Nanobody substitutions at the surface of a phage tail completion protein

Target, the tail completion protein of an uncultured Caudovirales phage: MPASSIAVDVRGVLKTQLASITANVYDVIPESPIVPFAAVLPMNPYLEIEVFTKNTVRTKVNLMIVVGVASYSNAASLDNIEQLIISILAALPAGYEIGNISNPTPQLLASGSEVLAAEIEVTTRYTQTN

Starting binder, a 121-residue nanobody: QVQLVESGGGLVQAGGSLRLSCAASGYTSSILLMGWFRQAPGKEREGVAAMQSASGSTLYADSVKGRFTISRDKGKNTVYLQMDSLKPEDTATYYCAAVVLLPDESLQWHWGQGTQVTVSS

The two are predicted to dock like this:
Amino acid sequence: MPASSIAVDVRGVLKTQLASITANVYDVIPESPIVPFAAVLPMNPYLEIEVFTKNTVRTKVNLMIVVGVASYSNAASLDNIEQLIISILAALPAGYEIGNISNPTPQLLASGSEVLAAEIEVTTRYTQTN
Amino acid sequence: QVQLVESGGGLVQAGGSLRLSCAASGYTSSILLMGWFRQAPGKEREGVAAMQSASGSTLYADSVKGRFTISRDKGKNTVYLQMDSLKPEDTATYYCAAVVLLPDESLQWHWGQGTQVTVSS
């Protein structure tokens, strides 16, 4: 089993770091996610080759961290998602670039429950020699 | 498995042109990048040009910028290397290469058999 991959060394490492912030860390947002949550999803484009040399590839890896909290009709949910976002940004592994962070918006899930959700765009690099 | 088949090599006089082709087959949706490397006798294999599959953006070695152009067909499974203003130092075996994303998300190079380009003075 190869120890080196984007799945393990990029997304897996990021998920482990986020698990220190919230217990609910997903690869795929379930129909009924438990709040507060973070999900680590590929962006489009997911992978872009930046550098190639003799048998060496450096890849830009584009990810989106979707965060969600309980949705209330007052400022508490905004405070909660802001705090979650700030904590996540502080926990990013070294070498991450932070892109856009969306405004939090209510999302009605397939289960019928409502969360306040936001998206954090992040990018890192992964180098593999062949 | 991805398979790469090159064509278009040959003998050409300095200042001339050649066009190399590389056709990919197999799991072509897993290809992130296709491109060209070359290896002259006694030298290390070096990157020449590449194109990213998703965006179509290109990368070139400094030694070939302005003279070589990588392009692809609309199906995205064939890449071409147009080599203009050829010089004797461009003489090499040219290899098609692909960077493939495997199911476990590791990356792997795949290589063609190589095609000889000889530029006479």

The site centers on the target's strand residues L47 to V57, including the loop at K54 and N55. Beside them lie Y46, Y126, Q128, N130 and the N-terminal residues S5, I6, A7 and R11. The starting binder covers the strands with L32 and L33 of CDR1, Q52 of CDR2 and framework F37, while its framework E44 forms a salt bridge with target K54. CDR3 reaches from the target's N-terminal helix to its C-terminus. Numbering is sequential along each chain, so it differs from standard antibody schemes.

All structures and binding outcomes here are computed rather than measured. The starting binder is the first running best.

Mutant 1. The binder with Q52R/L59W/V99Y/W109H should bind the target far less avidly than the running best. No reliable pose emerges. Originally, binder Q52 hydrogen-bonds to the backbone of target I49, V99 rests on target V57, and W109 covers target F52, N55, V57 and N130. Three positions, including L59 in CDR2, grow larger, so crowding is plausible, but no single substitution can be blamed.

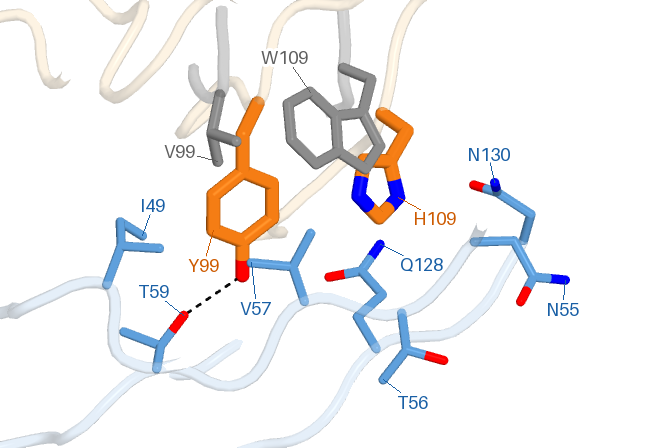
W109H and V99Y near target I49, N55, V57 and N130, with old side chains in gray, new ones in orange and target residues in blue. Here and below, any dashes link polar atoms that lie close in one sampled model; the text counts only contacts that most of the models share.

Mutant 2. With L32V/L59I, the binder is predicted to underperform the running best by a wide margin. Binder L32 lies against target L47 and I49, whereas L59 only grazes target I49 and E50. Both replacements stay hydrophobic but branch closer to the backbone. The mutant has no dependable pose, and the old contacts do not explain so large a loss.

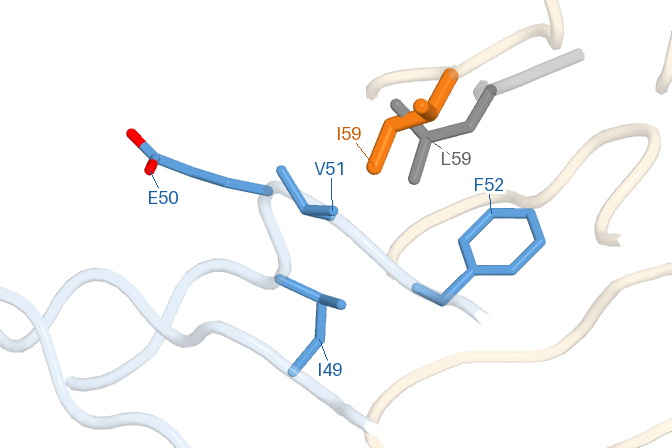
L59I beside target I49, E50, V51 and F52.

Mutant 3. L32I/L101I/W109V in the binder is predicted to leave binding about as it is. The two isoleucines preserve the leucines' contacts, I32 with target L47 and I49, and I101 with target L47. Binder V109 keeps only target F52 among the tryptophan's partners, which suggests that the large ring is dispensable. The starting binder remains the running best.

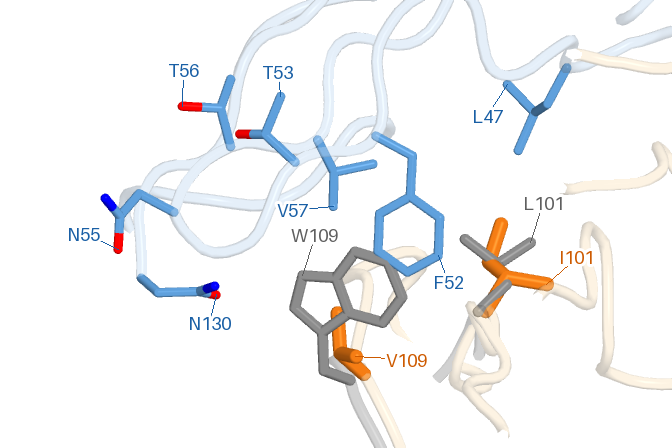
W109V and L101I with target L47, F52, N55, V57 and N130.

Mutant 4. The expectation is that D104G/L107F strengthens binding. In CDR3, L107 touches target V57 and Q128. The phenylalanine adds target I6, L47, T59 and Y126 and keeps the backbone hydrogen bond to Q128. Binder G104 lacks the aspartate's backbone bond to target S5, and binder E105 loses its contacts with target A7. Fuller packing of a largely hydrophobic hollow may outweigh those losses, although the substitutions are not tested separately. Both are carried forward.

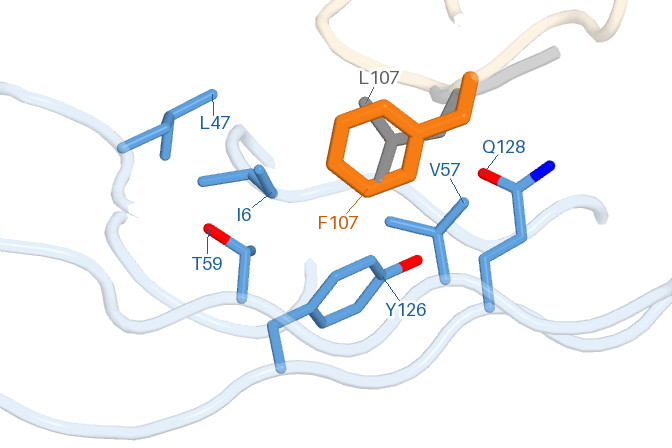
L107F among target I6, L47, V57, T59, Y126 and Q128.

Mutant 5. For L33Y/G104N/F107L, predicted binding deteriorates sharply against the running best. Leucine at binder position 107 packs only against target Y126 and Q128, and N104 merely brushes the target's N-terminal segment. Binder Y33 keeps target I49 but trades F52 for V57. Binder V99 also loses target F52, and L32 loses target I49, so the larger tyrosine may be disturbing the fit over the strands.

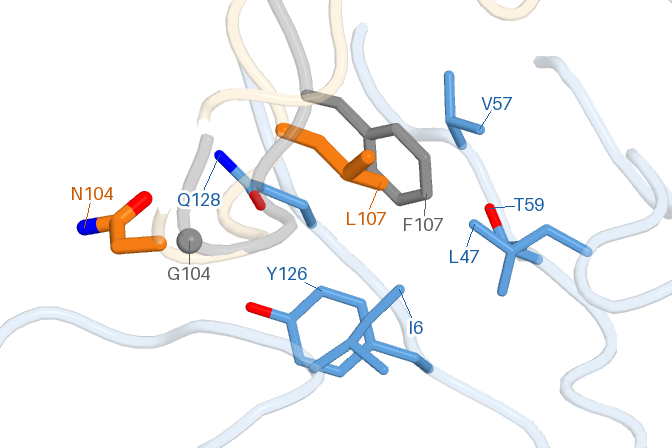
F107L and G104N, with target I6, L47, V57, Y126 and Q128.

Mutant 6. The binder with L33Y/L59F/L101I/F107E should bind much less avidly than the running best. The model cannot place it with confidence. Glutamate would bring a charge into the hollow that binder F107 fills, near target I6, L47 and V57, where shedding water would be costly. Tyrosine again replaces the leucine facing target I49 and F52. L101I, part of neutral mutant 3, is a less likely cause.

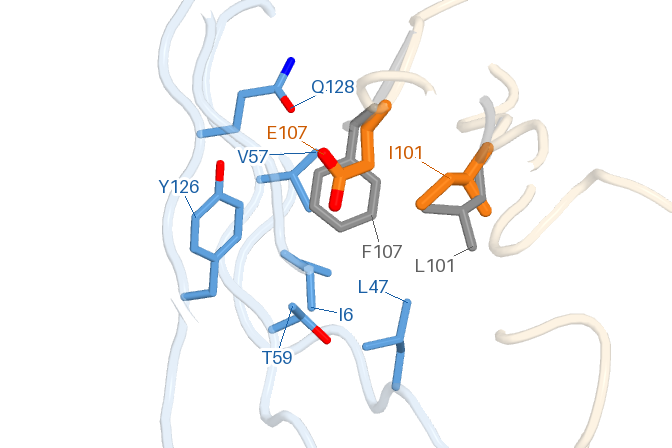
F107E and L101I laid onto the earlier design's pose, with target I6, L47, V57 and Y126.

Mutant 7. With L33E/L101M/S106R/W109R, the binder is computed to fall far short of the running best. Its pose is uncertain. Binder L33 meets target I49 and F52, neither of which can balance a glutamate's charge. The two CDR3 arginines replace a serine that hardly meets the target and a tryptophan lying along the target's K54 loop. Burial of E33 is one plausible explanation among several.

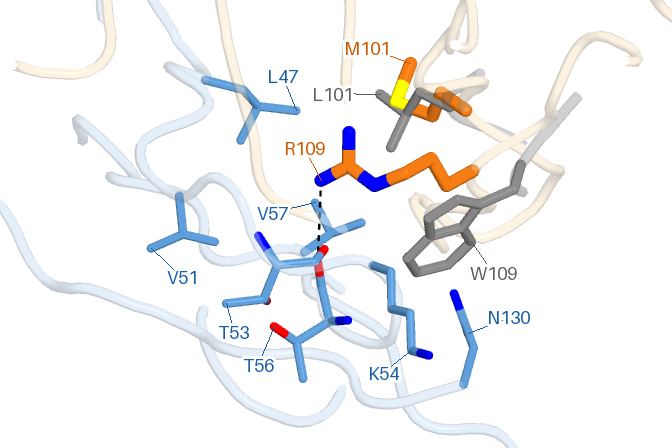
W109R and L101M with target L47, T53, K54, V57 and N130.

Mutant 8. Q52N/F107L/W109K in the binder is predicted to strengthen binding to the target. The shorter N52 keeps the packing against target E48 and I49 and the bond to the I49 backbone. Binder K109 touches target F52 and V57 and hydrogen-bonds to the target K54 backbone, as suits a hydrocarbon stem with a polar tip. Binder L107 packs less widely than phenylalanine but retains its backbone bond to target Q128. Elsewhere, binder S55 gains a hydrogen bond to target E48, and E105 regains one to target A7. These polar contacts may contribute, and the result suggests that F107L alone does not account for mutant 5. All three substitutions enter the running best.

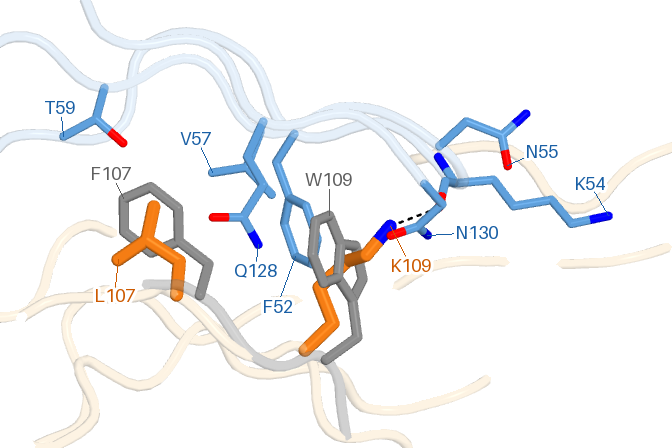
W109K and F107L with target F52, K54, V57, Q128 and N130.

Mutant 9. The expectation is that L33H/K109N greatly weakens binding. No convincing complex is modelled. Histidine puts a polar ring where binder L33 meets target I49 and F52, and asparagine is shorter than the lysine reaching the target K54 backbone. Because position 109 has already accepted valine, position 33 is the stronger suspect.

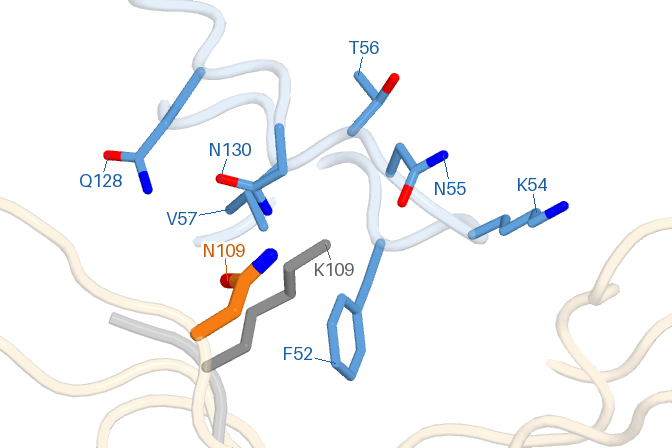
K109N beside target F52, K54, V57 and N130.

Mutant 10. For A54S/L59V/A97L/G104Q, predicted binding falls steeply from the running best. The pose is unresolved. Binder A54 lightly touches target P45, L59 lies on target E50, and the G104 backbone bonds to target S5. Binder A97 already meets target F52 with just a methyl group, so leucine may not fit there. Position 59 has also changed in three earlier mutants with large predicted losses, although never alone.

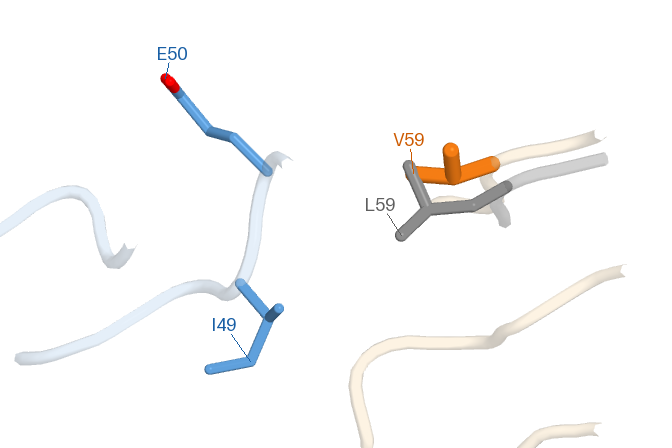
L59V next to target I49 and E50.

Mutant 11. The binder with L33N/L59Y/G104R/L107R should bind far less avidly than the running best. It has no trustworthy pose. Asparagine removes the leucine's hydrophobic cover from target I49 and F52, and arginine replaces the leucine against target I6. Both changes pair polar groups with nonpolar surface, a likely penalty that cannot be separated from the added bulk at binder positions 59 and 104.

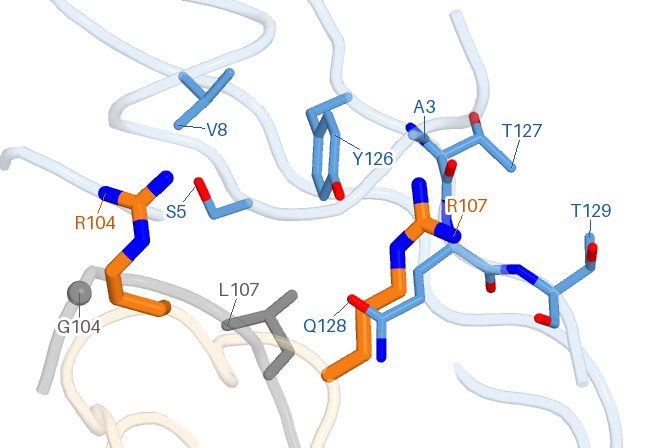
L107R and G104R laid onto the earlier design's pose, near target S5, V8, Y126 and Q128.

Mutant 12. With N52Y/G104L/S106A, the binder is predicted to underperform the running best substantially. The model settles on no clear pose. Binder N52 bonds to the target I49 backbone, while G104 and S106 both meet target S5. Tyrosine may be too large to sit against the strand as an amide does, consistent with the arginine in mutant 1. The two CDR3 substitutions could also contribute.

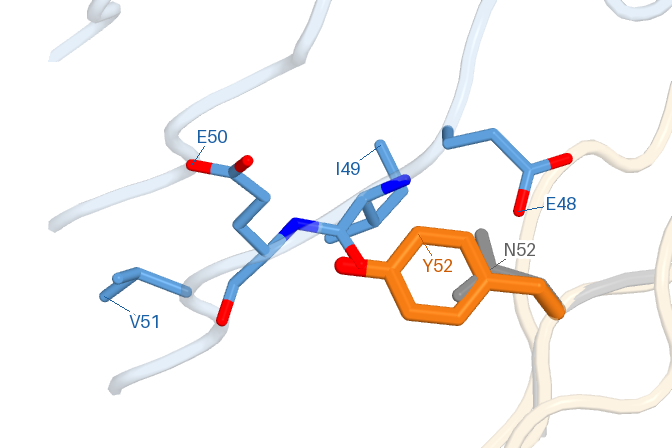
N52Y laid onto the earlier design's pose, beside target E48, I49, E50 and V51.

Mutant 13. L33A/S55F/K109S in the binder is predicted to leave binding roughly unchanged. Binder A33 keeps target I49 but loses F52. In CDR2, F55 exchanges the hydrogen bond to target E48 for packing against target N44 and P45. Binder S109 makes only faint contact, while binder L107 gains target V57 and W111 gains target K54. Gains may offset losses, and position 33 appears to tolerate a smaller nonpolar residue. None of these substitutions is kept.

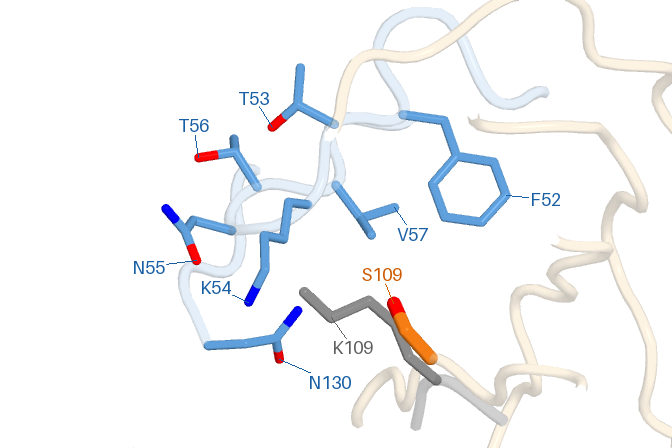
K109S near target F52, K54, V57 and N130.

Mutant 14. The expectation is that L32V/G56S/G104D/Q108G improves binding. Binder V32 holds the same target L47 and I49 as leucine, which points toward L59I, or the pairing, as the problem in mutant 2. Binder positions 56 and 108 make no lasting target contact before or after, and the restored D104 loses the backbone bond to target S5. Binder L101 gains target Y46 and L107 gains target V57, while E105 loses its bond to target A7 and its packing on target Y46. The contacts do not clearly explain the improvement, which may reflect a change in loop shape. All four substitutions are carried forward.

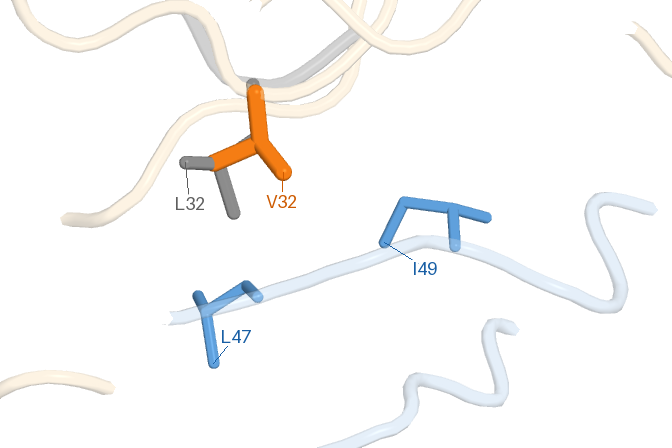
L32V against target L47 and I49.

Mutant 15. For S55G/L107W, predicted binding deteriorates greatly against the running best. No reliable pose is found. Glycine removes the binder's hydrogen bond to target E48, although mutant 13 loses that bond at no net cost. Tryptophan may be the larger problem, since the space by target I6, V57 and Y126 accepts leucine or phenylalanine but may not hold a double ring.

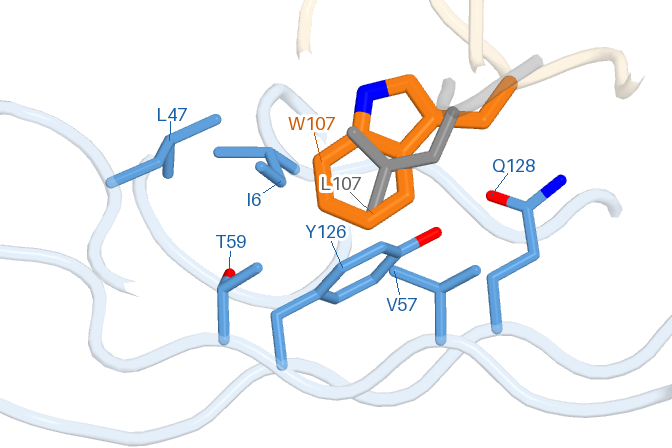
L107W with target I6, L47, V57, T59, Y126 and Q128.

Mutant 16. The binder with A98V/V99R should bind much less avidly than the running best. Binder position 98 makes no persistent target contact with either residue. R99 keeps target V57 and adds a hydrogen bond to target N130, but gives up target F52. Binder A97 also loses target F52, and V32 loses target L47 and I49. Despite new contacts from binder A50, S55 and L59, the long, charged side chain probably disrupts the hydrophobic center.

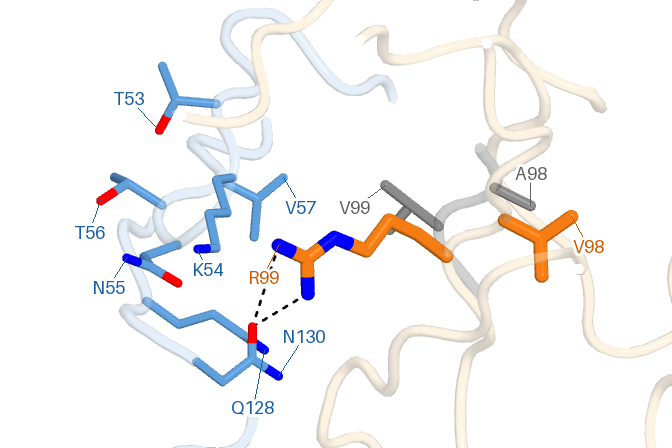
V99R and A98V near target K54, N55, V57 and N130.

Mutant 17. With V99I/D104H/E105V, the binder is computed to perform far below the running best. Binder I99 adds target I49 to its contacts, and H104 remains peripheral. Binder V105 keeps the backbone hydrogen bond with target I6 and packs on target I6, A7 and Y46, but cannot form glutamate's salt bridge with target R11 or its hydrogen bond to Y46. Binder V32 and L101 both lose target L47. The added packing seems a poor substitute for the polar anchor.

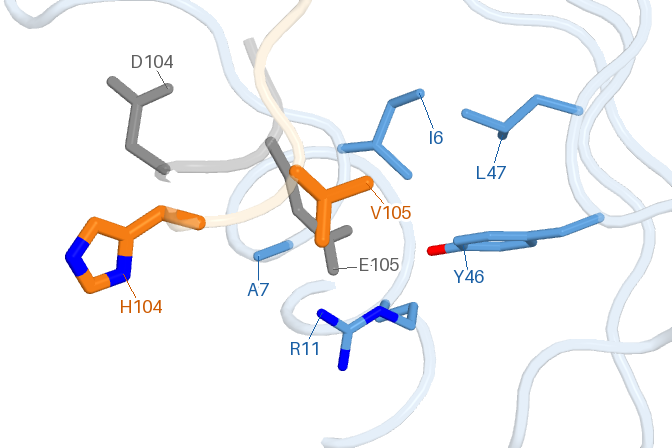
E105V and D104H with target I6, A7, R11, Y46 and L47.

Mutant 18. N52W/V99M/E105L/L107I in the binder is predicted to weaken binding severely. The complex cannot be modelled with confidence. Leucine at position 105 again removes the partner of target R11, and tryptophan replaces the small amide against target E48 and I49. The other two substitutions reshape the side chains on target V57. The loss fits the earlier results at positions 52, 99 and 105 without distinguishing among them.

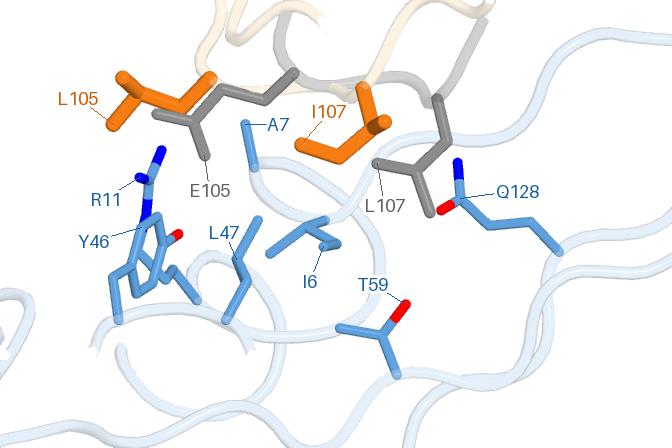
L107I and E105L with target I6, R11, Y46, L47 and Q128.

The best design overall is mutant 14, which differs from the start by L32V/Q52N/G56S/Q108G/W109K. It is predicted to bind far better than the starting binder, and its interface is modelled with confidence.

Final binder: QVQLVESGGGLVQAGGSLRLSCAASGYTSSIVLMGWFRQAPGKEREGVAAMNSASSSTLYADSVKGRFTISRDKGKNTVYLQMDSLKPEDTATYYCAAVVLLPDESLGKHWGQGTQVTVSS

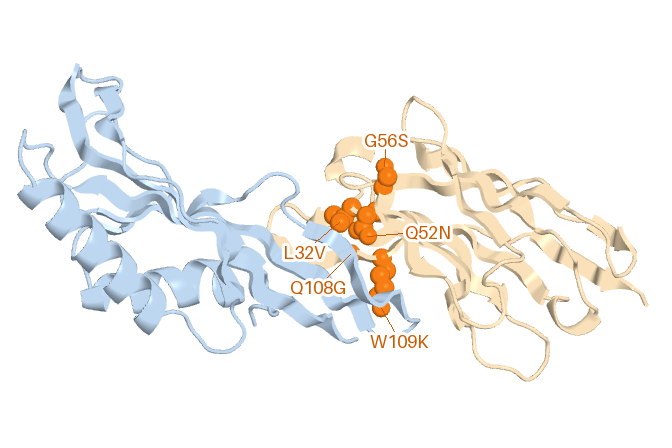
The whole final complex, with the target in pale blue, the binder in pale orange and the side chains that differ from the start as orange spheres.

The predictions favor compact hydrophobic side chains over target L47, I49, F52 and V57. Binder V32, L33, A97, V99 and L101 supply them, together with framework F37. Position 107 suits leucine or phenylalanine, with its backbone bonded to target Q128. Polar contacts surround this center: binder E105 pairs with target R11 and Y46, binder E44 with target K54, and a small amide at binder position 52 with the target I49 backbone. Position 109 is more permissive, and its final lysine bonds to the target K54 backbone and N130.

The predictions disfavor polar or aromatic residues at binder position 33, bulky residues at 52, anything larger than valine at 99, charge or tryptophan at 107, and loss of the glutamate at 105. They also favor keeping binder L59, beside target I49 and E50, since every mutant that replaces it fares much worse. Each mutant combines substitutions, so these preferences are inferences from recurring patterns.